# Designing a minibinder for a mannose-6-phosphate isomerase domain

The target is a mannose-6-phosphate isomerase type II C-terminal domain-containing protein from the Parcubacteria group.

Target sequence, possibly a single domain: MEHEIKKETRPWGEFVQYVFNEKCTVKIITVKKGEELSLQSHENRDELWVAIDNDLKVELDGREIFPKREDIVFIPRKSKHRLSAPNKKGRILEVSFGDFDEKDEIRYEDKYGRK

Starting 88-residue minibinder: GKIYPVNLDGFNKLKLNVNPEKREFMRSMFIAMQLVFNPWKDDGLDAMKTGKRLLKKVAKVLKKKGISKKDIDKFKKAVKEELEKLAQ

Backbone model:
């Protein structure tokens, strides 16, 4: 068990990483009210999201999904996806399967101007 | 946000007949169950009821990944035991 739990802050909120690159990465992601993550895809990993809270919005390959608490959303590799919290702060549990590599991320849209 | 504890003892004791990748996915899902349970409990929800519903959904995901019913049943028992400890 290699890793200390890591907390990182972003303009849209924060995430807490509980597992990193033991073939899976596990995070709780918190998104502030009215904020959204980048629209992105990953070439070499799938993701599974569990909605911790209601009122989240998920964009997946041009579709909008509004998961309820405890719903699972599967994000296949190469799929364009974005998480947002349009009405209130919300949390999602993310399990990524595959090697996590920041170079594997492609960002298509970013509200905050990040690369 | 709050950093939640994670306990792997109940998972680490399991004798599973799965390849290492499937084992790591199951371990991550065991961790995930604790990480959703605690915020639900903190929010005043019936976290045991909600967690049991999620566990049924997780079991379906494990089945789709080719994990045997025998190993899924072991996983579900271990998760329920851990959630019962967290509920105390």
């Amino acid at each position: 068990m290699e890793h200390e739990i890591k907390k990182e802050t972003r303009p849209w909120g924060e995430f807490v990483q509980y597992v990193f690159n033991e073939k899976c990465t596990v995070k709780i992601i918190t998104v502030k009210k009215g904020e959204e993550l980048s629209l992105q895809s990953h070439e070499n990993r799938d993701e599974l999201w569990v909605a911790i809270d209601n009122d989240l919005k998920v964009e997946l390959d041009g579709r909008e999904i509004f998961p309820k608490r405890e719903d699972i959303v599967f994000i296949p590799r190469k799929s364009k996806h974005r998480l947002s919290a349009p009405n209130k702060k919300g949390r999602i549990l993310e399990v990524s399967f595959g090697d996590f590599d920041e170079k594997d991320e492609i960002r298509y849209e970013d509200k905050y101007g990040r690369k | 946000g709050k950093i939640y504890p994670v306990n792997l003892d109940g998972f680490n004791k399991l004798k599973l007949n799965v390849n290492p990748e499937k084992r790591e996915f199951m371990r991550s899902m065991f961790i995930a169950m604790q990480l959703v349970f605690n915020p639900w409990k903190d929010d005043g929800l019936d976290a045991m009821k909600t967690g049991k519903r999620l566990l049924k959904k997780v079991a379906k995901v494990l089945k789709k990944k080719g994990i045997s019913k025998k190993d899924i049943d072991k996983f579900k028992k271990a998760v329920k035991e851990e959630l019962e400890k967290l509920a105390q």

The site lies mostly on the target's strands. It combines largely nonpolar side chains, including Tyr18, Ile28, Leu48, Val50, Ile52, Ile72, Leu93, Val95 and Phe97, with charged ones such as Arg69, Glu70, Asp71 and Arg91. The binder meets it with an N-terminal loop and helices 2 and 3. All structures and binding outcomes here are computed predictions, not laboratory measurements.

## 1. Position 35

Q: Binder Leu35, in helix 2, rests against target Tyr18, Ile28 and Leu93. Is leucine 35 to lysine an upgrade over the starting design?

A: No, it is a large predicted downgrade. The variant has no reliable pose, probably because a charge is poorly tolerated on this nonpolar patch.

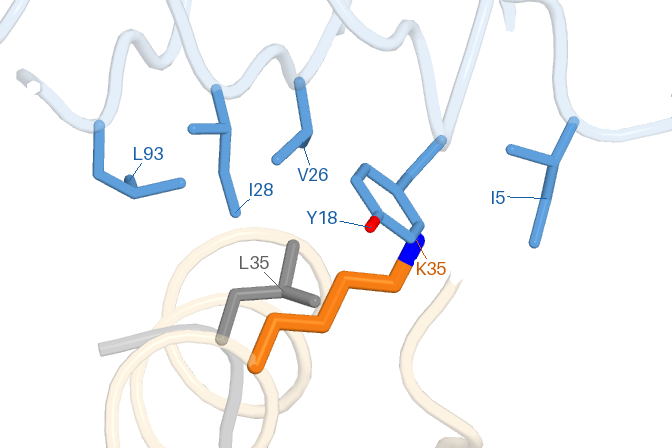
Leucine 35 (gray) to lysine (orange), overlaid on the earlier pose, with target Tyr18, Ile28 and Leu93 (blue). Dashes in these pictures mark polar contacts in a single prediction; the description keeps to bonds found in a majority of the models.

## 2. Positions 8, 27, 53 and 58

Q: Binder Leu8 touches target Met1, Arg27 and Arg53 form salt bridges with target Glu22 and Glu70 respectively, and Val58 grazes target Ile72. Leucine 8 to lysine, arginine 27 to valine, arginine 53 to lysine and valine 58 to isoleucine: keep or toss?

A: Toss; predicted binding worsens greatly. The pose shifts, and binder Lys8 pairs with target Glu70. Losing both arginine bridges may contribute.

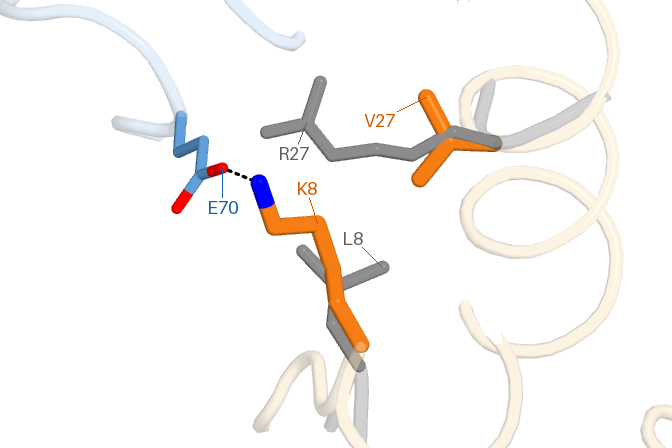
Leucine 8 to lysine and arginine 27 to valine, with target Glu70 and the old binder overlaid on the new pose.

## 3. Positions 39, 53, 57 and 58

Q: Binder Pro39 touches target Ile52, Arg53 and Lys57 pair with target Glu70, and Val58 skims target Ile72. True or false: proline 39 to isoleucine, arginine 53 to glutamine, lysine 57 to alanine and valine 58 to alanine weaken predicted binding.

A: True, it is predicted to be far weaker. No dependable pose emerges, perhaps because helix 3 loses positive charges facing an acidic patch.

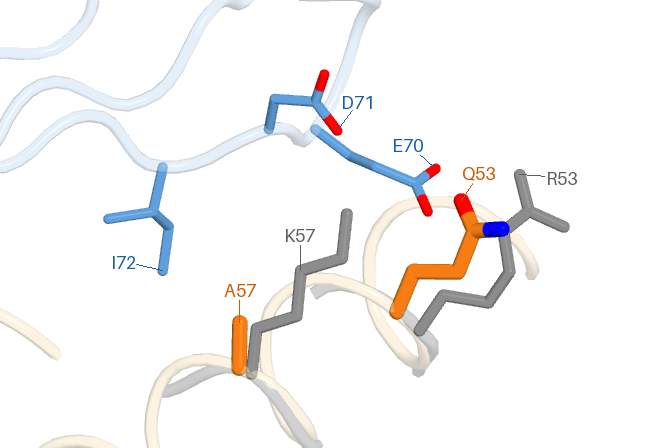
Lysine 57 to alanine and arginine 53 to glutamine, overlaid on the earlier pose, with target Glu70, Asp71 and Ile72.

## 4. Position 53

Q: Binder Arg53 lies against target Glu70 and pairs with its charge. Does arginine 53 to tyrosine give the target a stronger partner?

A: No, an about equivalent one in the prediction. Binder Tyr53 still leans on target Glu70, suggesting that this salt bridge is dispensable while packing remains.

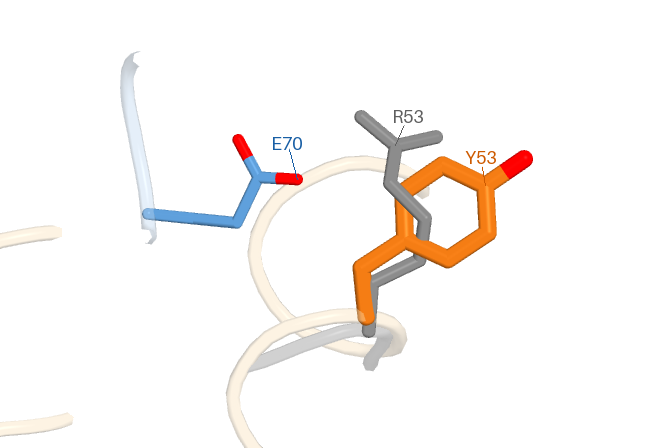
Arginine 53 to tyrosine, with target Glu70.

## 5. Positions 28, 36, 50 and 60

Q: Binder Ser28 touches target Cys24, Val36 meets target Val50, Ile52 and Leu93, Thr50 touches target Glu70, and Lys60 has no lasting partner. Are serine 28 to alanine, valine 36 to tyrosine, threonine 50 to histidine and lysine 60 to alanine a gain or a loss?

A: A predicted loss. Binder His50 hydrogen-bonds to target Glu70, but Tyr36 loses target Ile52. The ring may fit poorly, though its effect is not isolated.

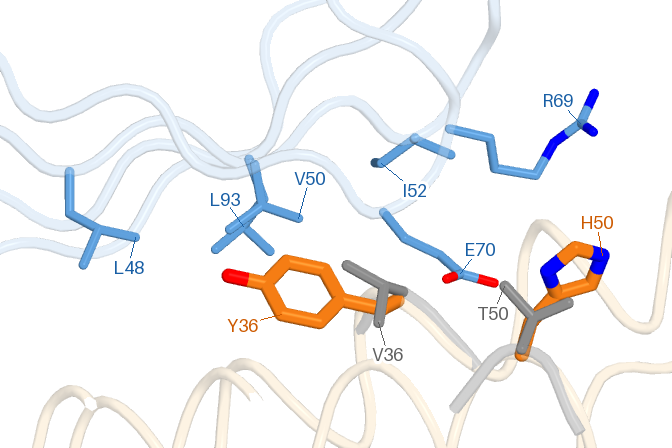
Valine 36 to tyrosine and threonine 50 to histidine, with target Val50, Ile52, Arg69, Glu70 and Leu93.

## 6. Position 36

Q: Binder Val36, in helix 2, sits among target Val50, Ile52 and Leu93. Is valine 36 to serine an upgrade?

A: No, it is a computed downgrade. Serine holds no lasting contact and is probably too small and polar for this patch.

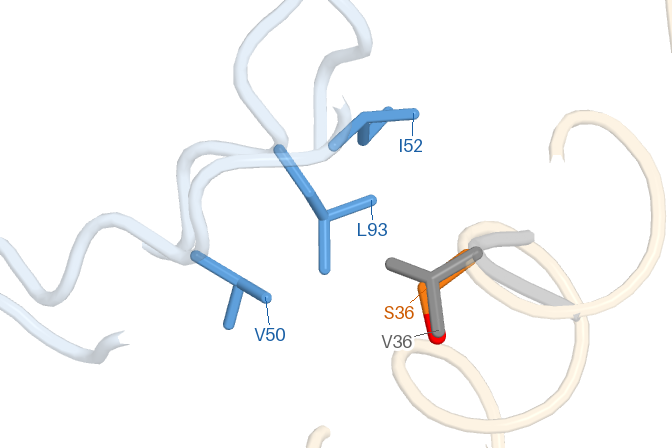
Valine 36 to serine, with target Val50, Ile52 and Leu93.

## 7. Position 54

Q: Binder Leu54, in helix 3, contacts target Val50, Glu70 and Ile72. Leucine 54 to isoleucine: keep or toss?

A: Toss; modelled binding worsens. Of those partners, only target Glu70 remains. Isoleucine branches nearer the backbone and apparently cannot reach the nonpolar ones.

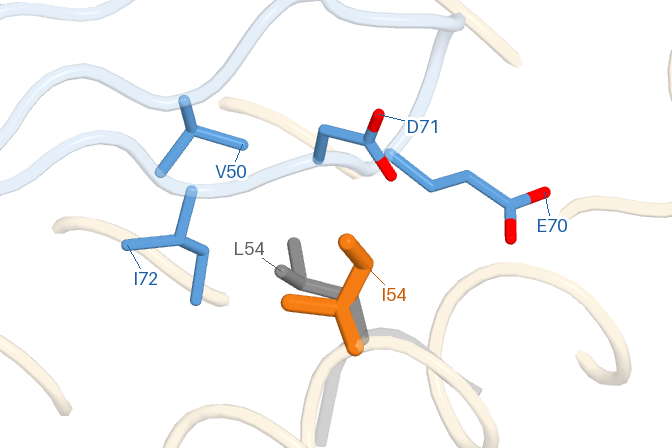
Leucine 54 to isoleucine, with target Val50, Glu70 and Ile72.

## 8. Positions 21, 24, 28 and 65

Q: Binder Glu21 lacks a regular partner, Glu24 touches target Lys23, Ser28 touches target Cys24, and Lys65 brushes target Phe97. True or false: glutamate 21 to phenylalanine, glutamate 24 to tryptophan, serine 28 to methionine and lysine 65 to leucine weaken predicted binding.

A: True, by a large computed margin. Binder Trp24 and Met28 reach target Phe97 and Val95 respectively, but binder Ile3 and Val6 leave target Tyr18, and binder Ala32 leaves target Leu93. Added bulk may disturb the fit elsewhere.

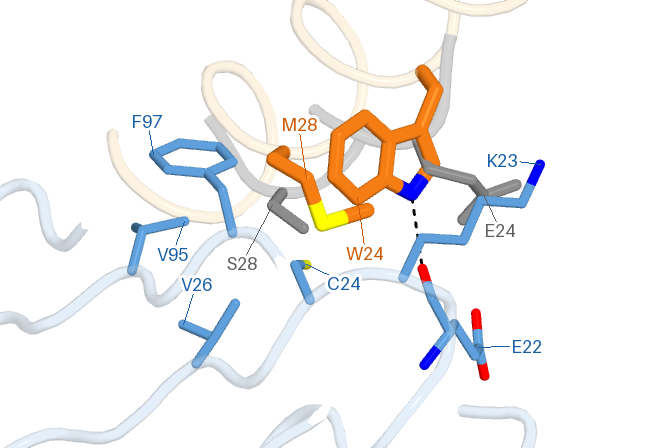
Glutamate 24 to tryptophan and serine 28 to methionine, with target Lys23, Cys24, Val95 and Phe97.

## 9. Positions 24, 31, 39 and 50

Q: Binder Glu24 sits near the like-charged target Glu22, Ile31 grazes target Val19 and Val26, Pro39 touches target Ile52, and Thr50 touches target Glu70. Do glutamate 24 to alanine, isoleucine 31 to valine, proline 39 to isoleucine and threonine 50 to histidine make a stronger partner?

A: Yes, a stronger predicted partner, and all four carry forward as the best design so far. Binder Val31 settles against target Val19, Ile39 adds target Ile28, and His50 touches target Arg69 and hydrogen-bonds to target Glu70. Fuller packing may outweigh the salt bridges lost at target Glu70, but no single substitution can claim the credit.

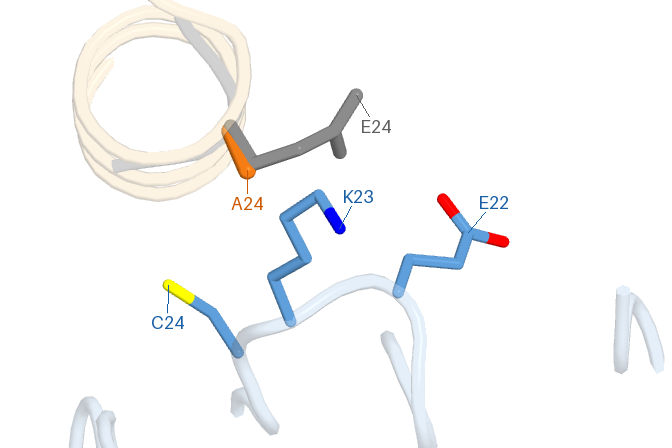
Glutamate 24 to alanine, with target Glu22, Lys23 and Cys24.

## 10. Position 24

Q: Binder Ala24, in helix 2, now rests on target Lys23. Is the reversal, alanine 24 to glutamate, a gain or a loss?

A: A predicted gain, making this the best design so far, with binder Val31, Ile39 and His50 retained. Binder Glu24 hydrogen-bonds to target Asn21, while Met29 regains target Val95 and Arg53 regains its bridge to target Glu70. The hydrogen bond may help seat the helix.

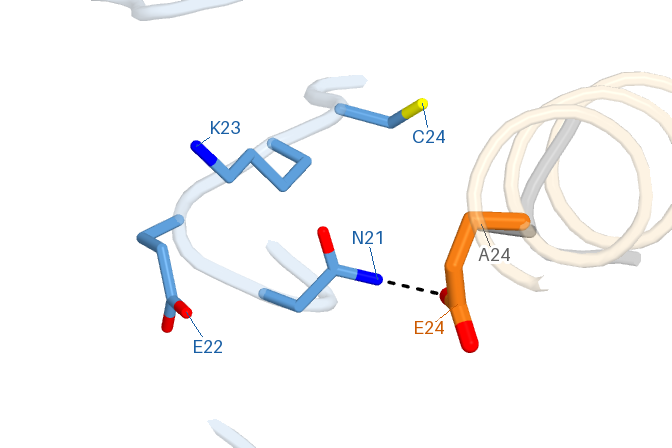
Alanine 24 to glutamate, with target Asn21, Glu22 and Lys23.

## 11. Position 29

Q: Binder Met29, in helix 2, lies against target Leu48 and Val95. Is methionine 29 to glutamate an upgrade over the best design so far?

A: No, it is a predicted sideways move, so methionine stays. Glutamate only skims those residues, suggesting that this packing contributes little.

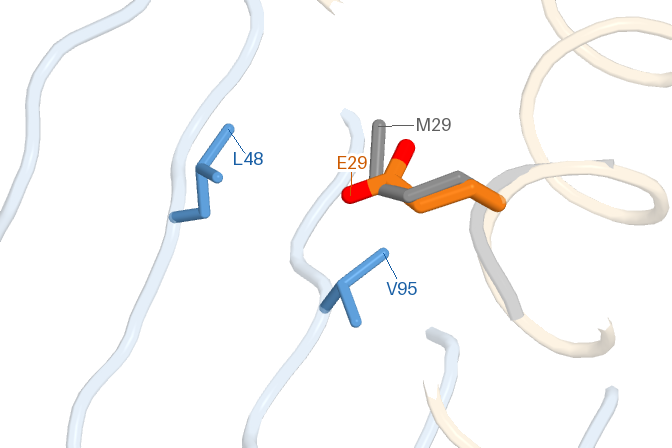
Methionine 29 to glutamate, with target Leu48 and Val95.

## 12. Positions 3, 24, 43 and 53

Q: Binder Ile3 touches target Ile5 and Tyr18, Glu24 bonds to target Asn21, Asp43 pairs with target Arg91, and Arg53 with target Glu70. Isoleucine 3 to histidine, glutamate 24 to phenylalanine, aspartate 43 to lysine and arginine 53 to lysine: keep or toss?

A: Toss; computed binding worsens sharply. Binder Lys43 pairs with target Asp53 but approaches the positive target Arg69 and Arg91. The binder's N-terminal loop loses hydrogen bonds to target Lys7 and Glu14, plus packing against target Tyr18. Repulsion and a loosened loop could both contribute.

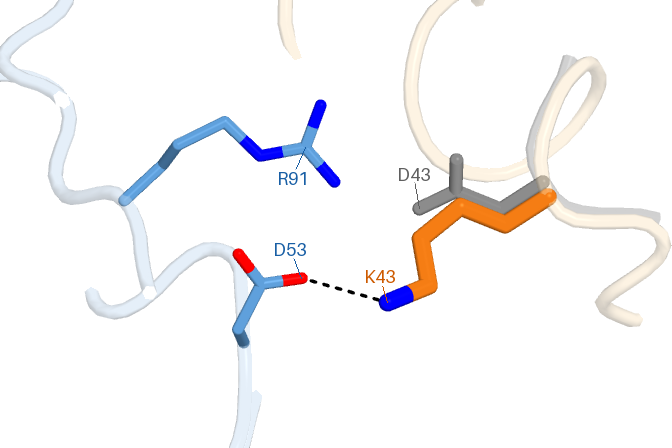
Aspartate 43 to lysine, with target Asp53 and Arg91.

## 13. Positions 24, 27, 58 and 65

Q: Binder Glu24 bonds to target Asn21, which binder Arg27 brushes; Val58 grazes target Ile72, and Lys65 touches target Phe97. True or false: glutamate 24 to tryptophan, arginine 27 to leucine, valine 58 to asparagine and lysine 65 to tyrosine weaken predicted binding.

A: False; predicted binding hardly shifts, and none is adopted. Binder Trp24 meets target Asn21 and Cys24, and Leu27 meets target Met1 and Phe20. These gains may offset packing lost at target Tyr18, Ile52 and Val95.

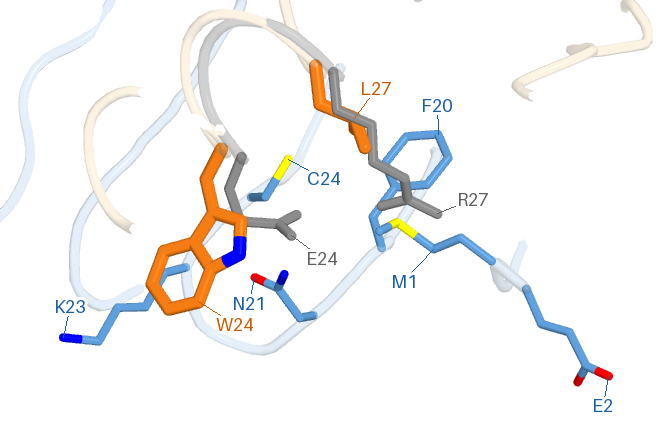
Glutamate 24 to tryptophan and arginine 27 to leucine, with target Met1, Phe20, Asn21 and Cys24.

## 14. Position 24

Q: Binder Glu24 hydrogen-bonds to target Asn21. Does glutamate 24 to aspartate give the target a stronger partner?

A: No, a far weaker one in the prediction. Aspartate loses that bond and lies against target Glu22 and Lys23. The shorter chain may place its negative charge unfavorably.

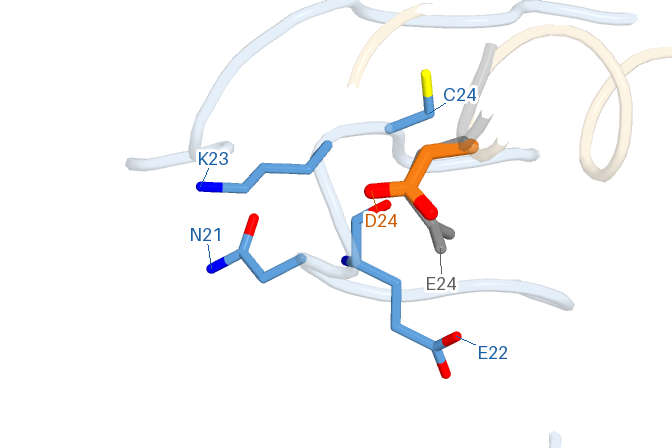
Glutamate 24 to aspartate, with target Asn21, Glu22 and Lys23.

## 15. Positions 2, 8, 35 and 61

Q: Binder Lys2 skims target Tyr18, Leu8 now lacks a partner, Leu35 contacts target Tyr18, Ile28 and Leu93, and Val61 touches target Leu48. Are lysine 2 to leucine, leucine 8 to methionine, leucine 35 to isoleucine and valine 61 to leucine a gain or a loss?

A: A large predicted loss. Binder Ile35 keeps the same partners, while Leu61 switches to target Ile72. Binder Leu2 gains a backbone bond to target Tyr18, but Ile3 and Val6 leave that residue and Gly1 loses target Lys7. A rearranged loop is one plausible cause.

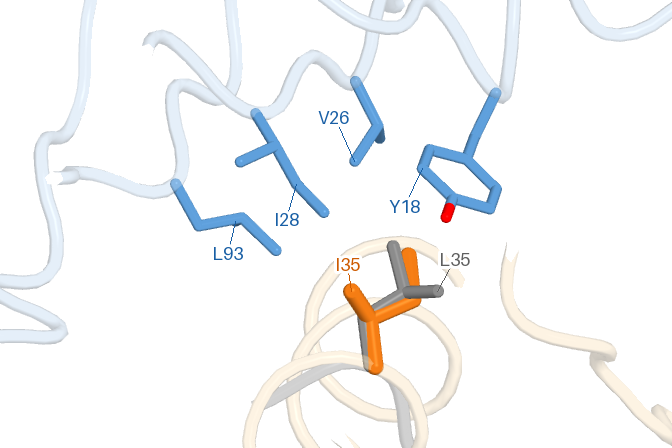
Leucine 35 to isoleucine, with target Tyr18, Ile28 and Leu93.

## 16. Positions 28, 29, 31 and 58

Q: Binder Met29 contacts target Leu48 and Val95, whereas binder Ser28, Val31 and Val58 make only glancing contact. Are serine 28 to alanine, methionine 29 to leucine, valine 31 to threonine and valine 58 to isoleucine an upgrade?

A: No, they are a computed sideways move and are left behind. Binder Ala28 rests on target Cys24 and the others touch lightly, so these positions seem to tolerate modest changes.

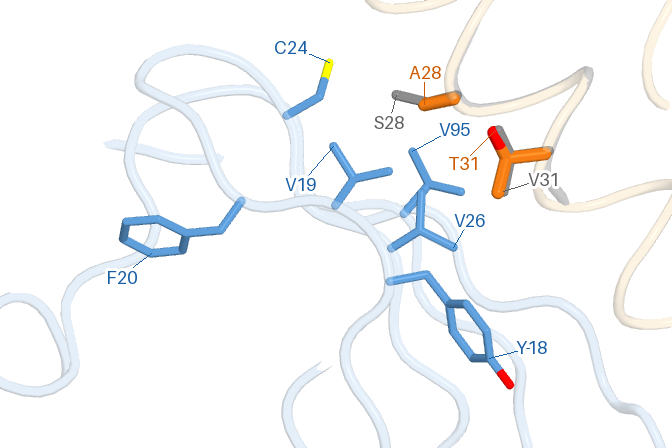
Serine 28 to alanine and valine 31 to threonine, with target Tyr18, Val19, Cys24 and Val26.

## 17. Positions 4, 6, 25 and 28

Q: Binder Tyr4 makes a backbone bond to target Tyr18, which binder Val6 also touches; Phe25 meets target Val95 and Phe97, and Ser28 grazes target Cys24. Tyrosine 4 to isoleucine, valine 6 to alanine, phenylalanine 25 to tryptophan and serine 28 to leucine: keep or toss?

A: Toss; predicted binding worsens. Binder Trp25 adds target Leu48, and Leu28 reaches target Phe20. However, the binder's loop loses its backbone bonds to target Lys7, Glu14 and Tyr18, which may cost more.

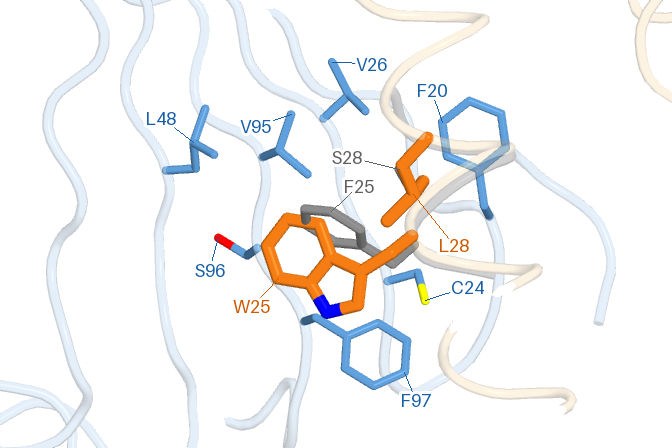
Phenylalanine 25 to tryptophan and serine 28 to leucine, with target Phe20, Leu48, Val95 and Phe97.

## 18. Position 57

Q: Binder Lys57, in helix 3, bonds to the backbone of target Glu70, pairs with target Asp71 and touches target Ile72. True or false: lysine 57 to leucine weakens predicted binding.

A: True, it is predicted to be weaker. Leucine keeps only the contact with target Ile72, suggesting that lysine's charged tip matters.

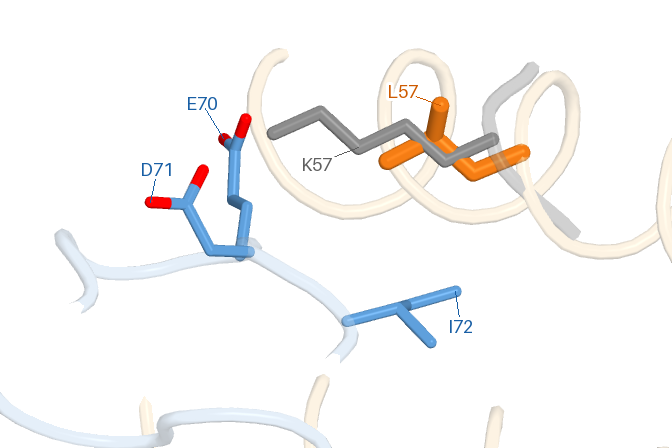
Lysine 57 to leucine, with target Glu70, Asp71 and Ile72.

## What this target wants

The best design overall is variant 10, predicted to bind far better than the start. It carries isoleucine 31 to valine, proline 39 to isoleucine and threonine 50 to histidine.

Final sequence: GKIYPVNLDGFNKLKLNVNPEKREFMRSMFVAMQLVFNIWKDDGLDAMKHGKRLLKKVAKVLKKKGISKKDIDKFKKAVKEELEKLAQ

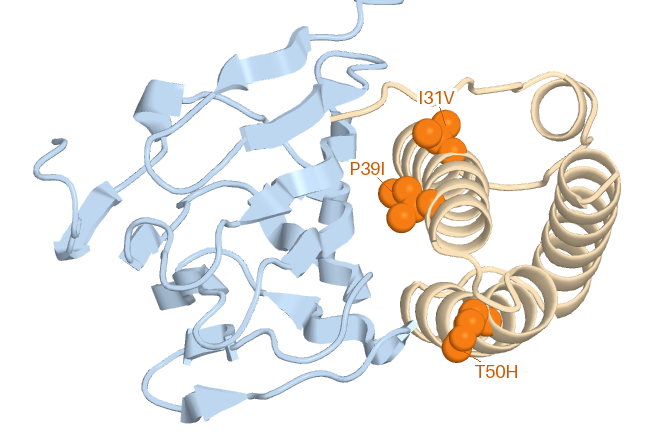
The final complex, with the target pale blue, the binder pale orange and side chains that differ from the start as orange spheres.

The predictions favor well-fitted nonpolar side chains on the binder: Leu35 against target Tyr18, Ile28 and Leu93, Val36 against target Ile52 and Leu93, and Leu54 against target Val50 and Ile72. Binder Val31, Ile39 and His50 are favored as a group.

They also favor polar side chains with enough reach, namely binder Glu24 for target Asn21 and binder Lys57 for target Glu70 and Asp71. The binder's N-terminal loop seems best left bonded to target Lys7, Glu14 and Tyr18. There is more freedom at binder position 29, and position 53 accepts tyrosine.

The predictions disfavor lysine at binder position 35, serine at 36, isoleucine at 54, aspartate at 24 and leucine at 57. Variants with bulkier residues at 24, 25 or 28 gain no predicted advantage, and each gives up contacts elsewhere.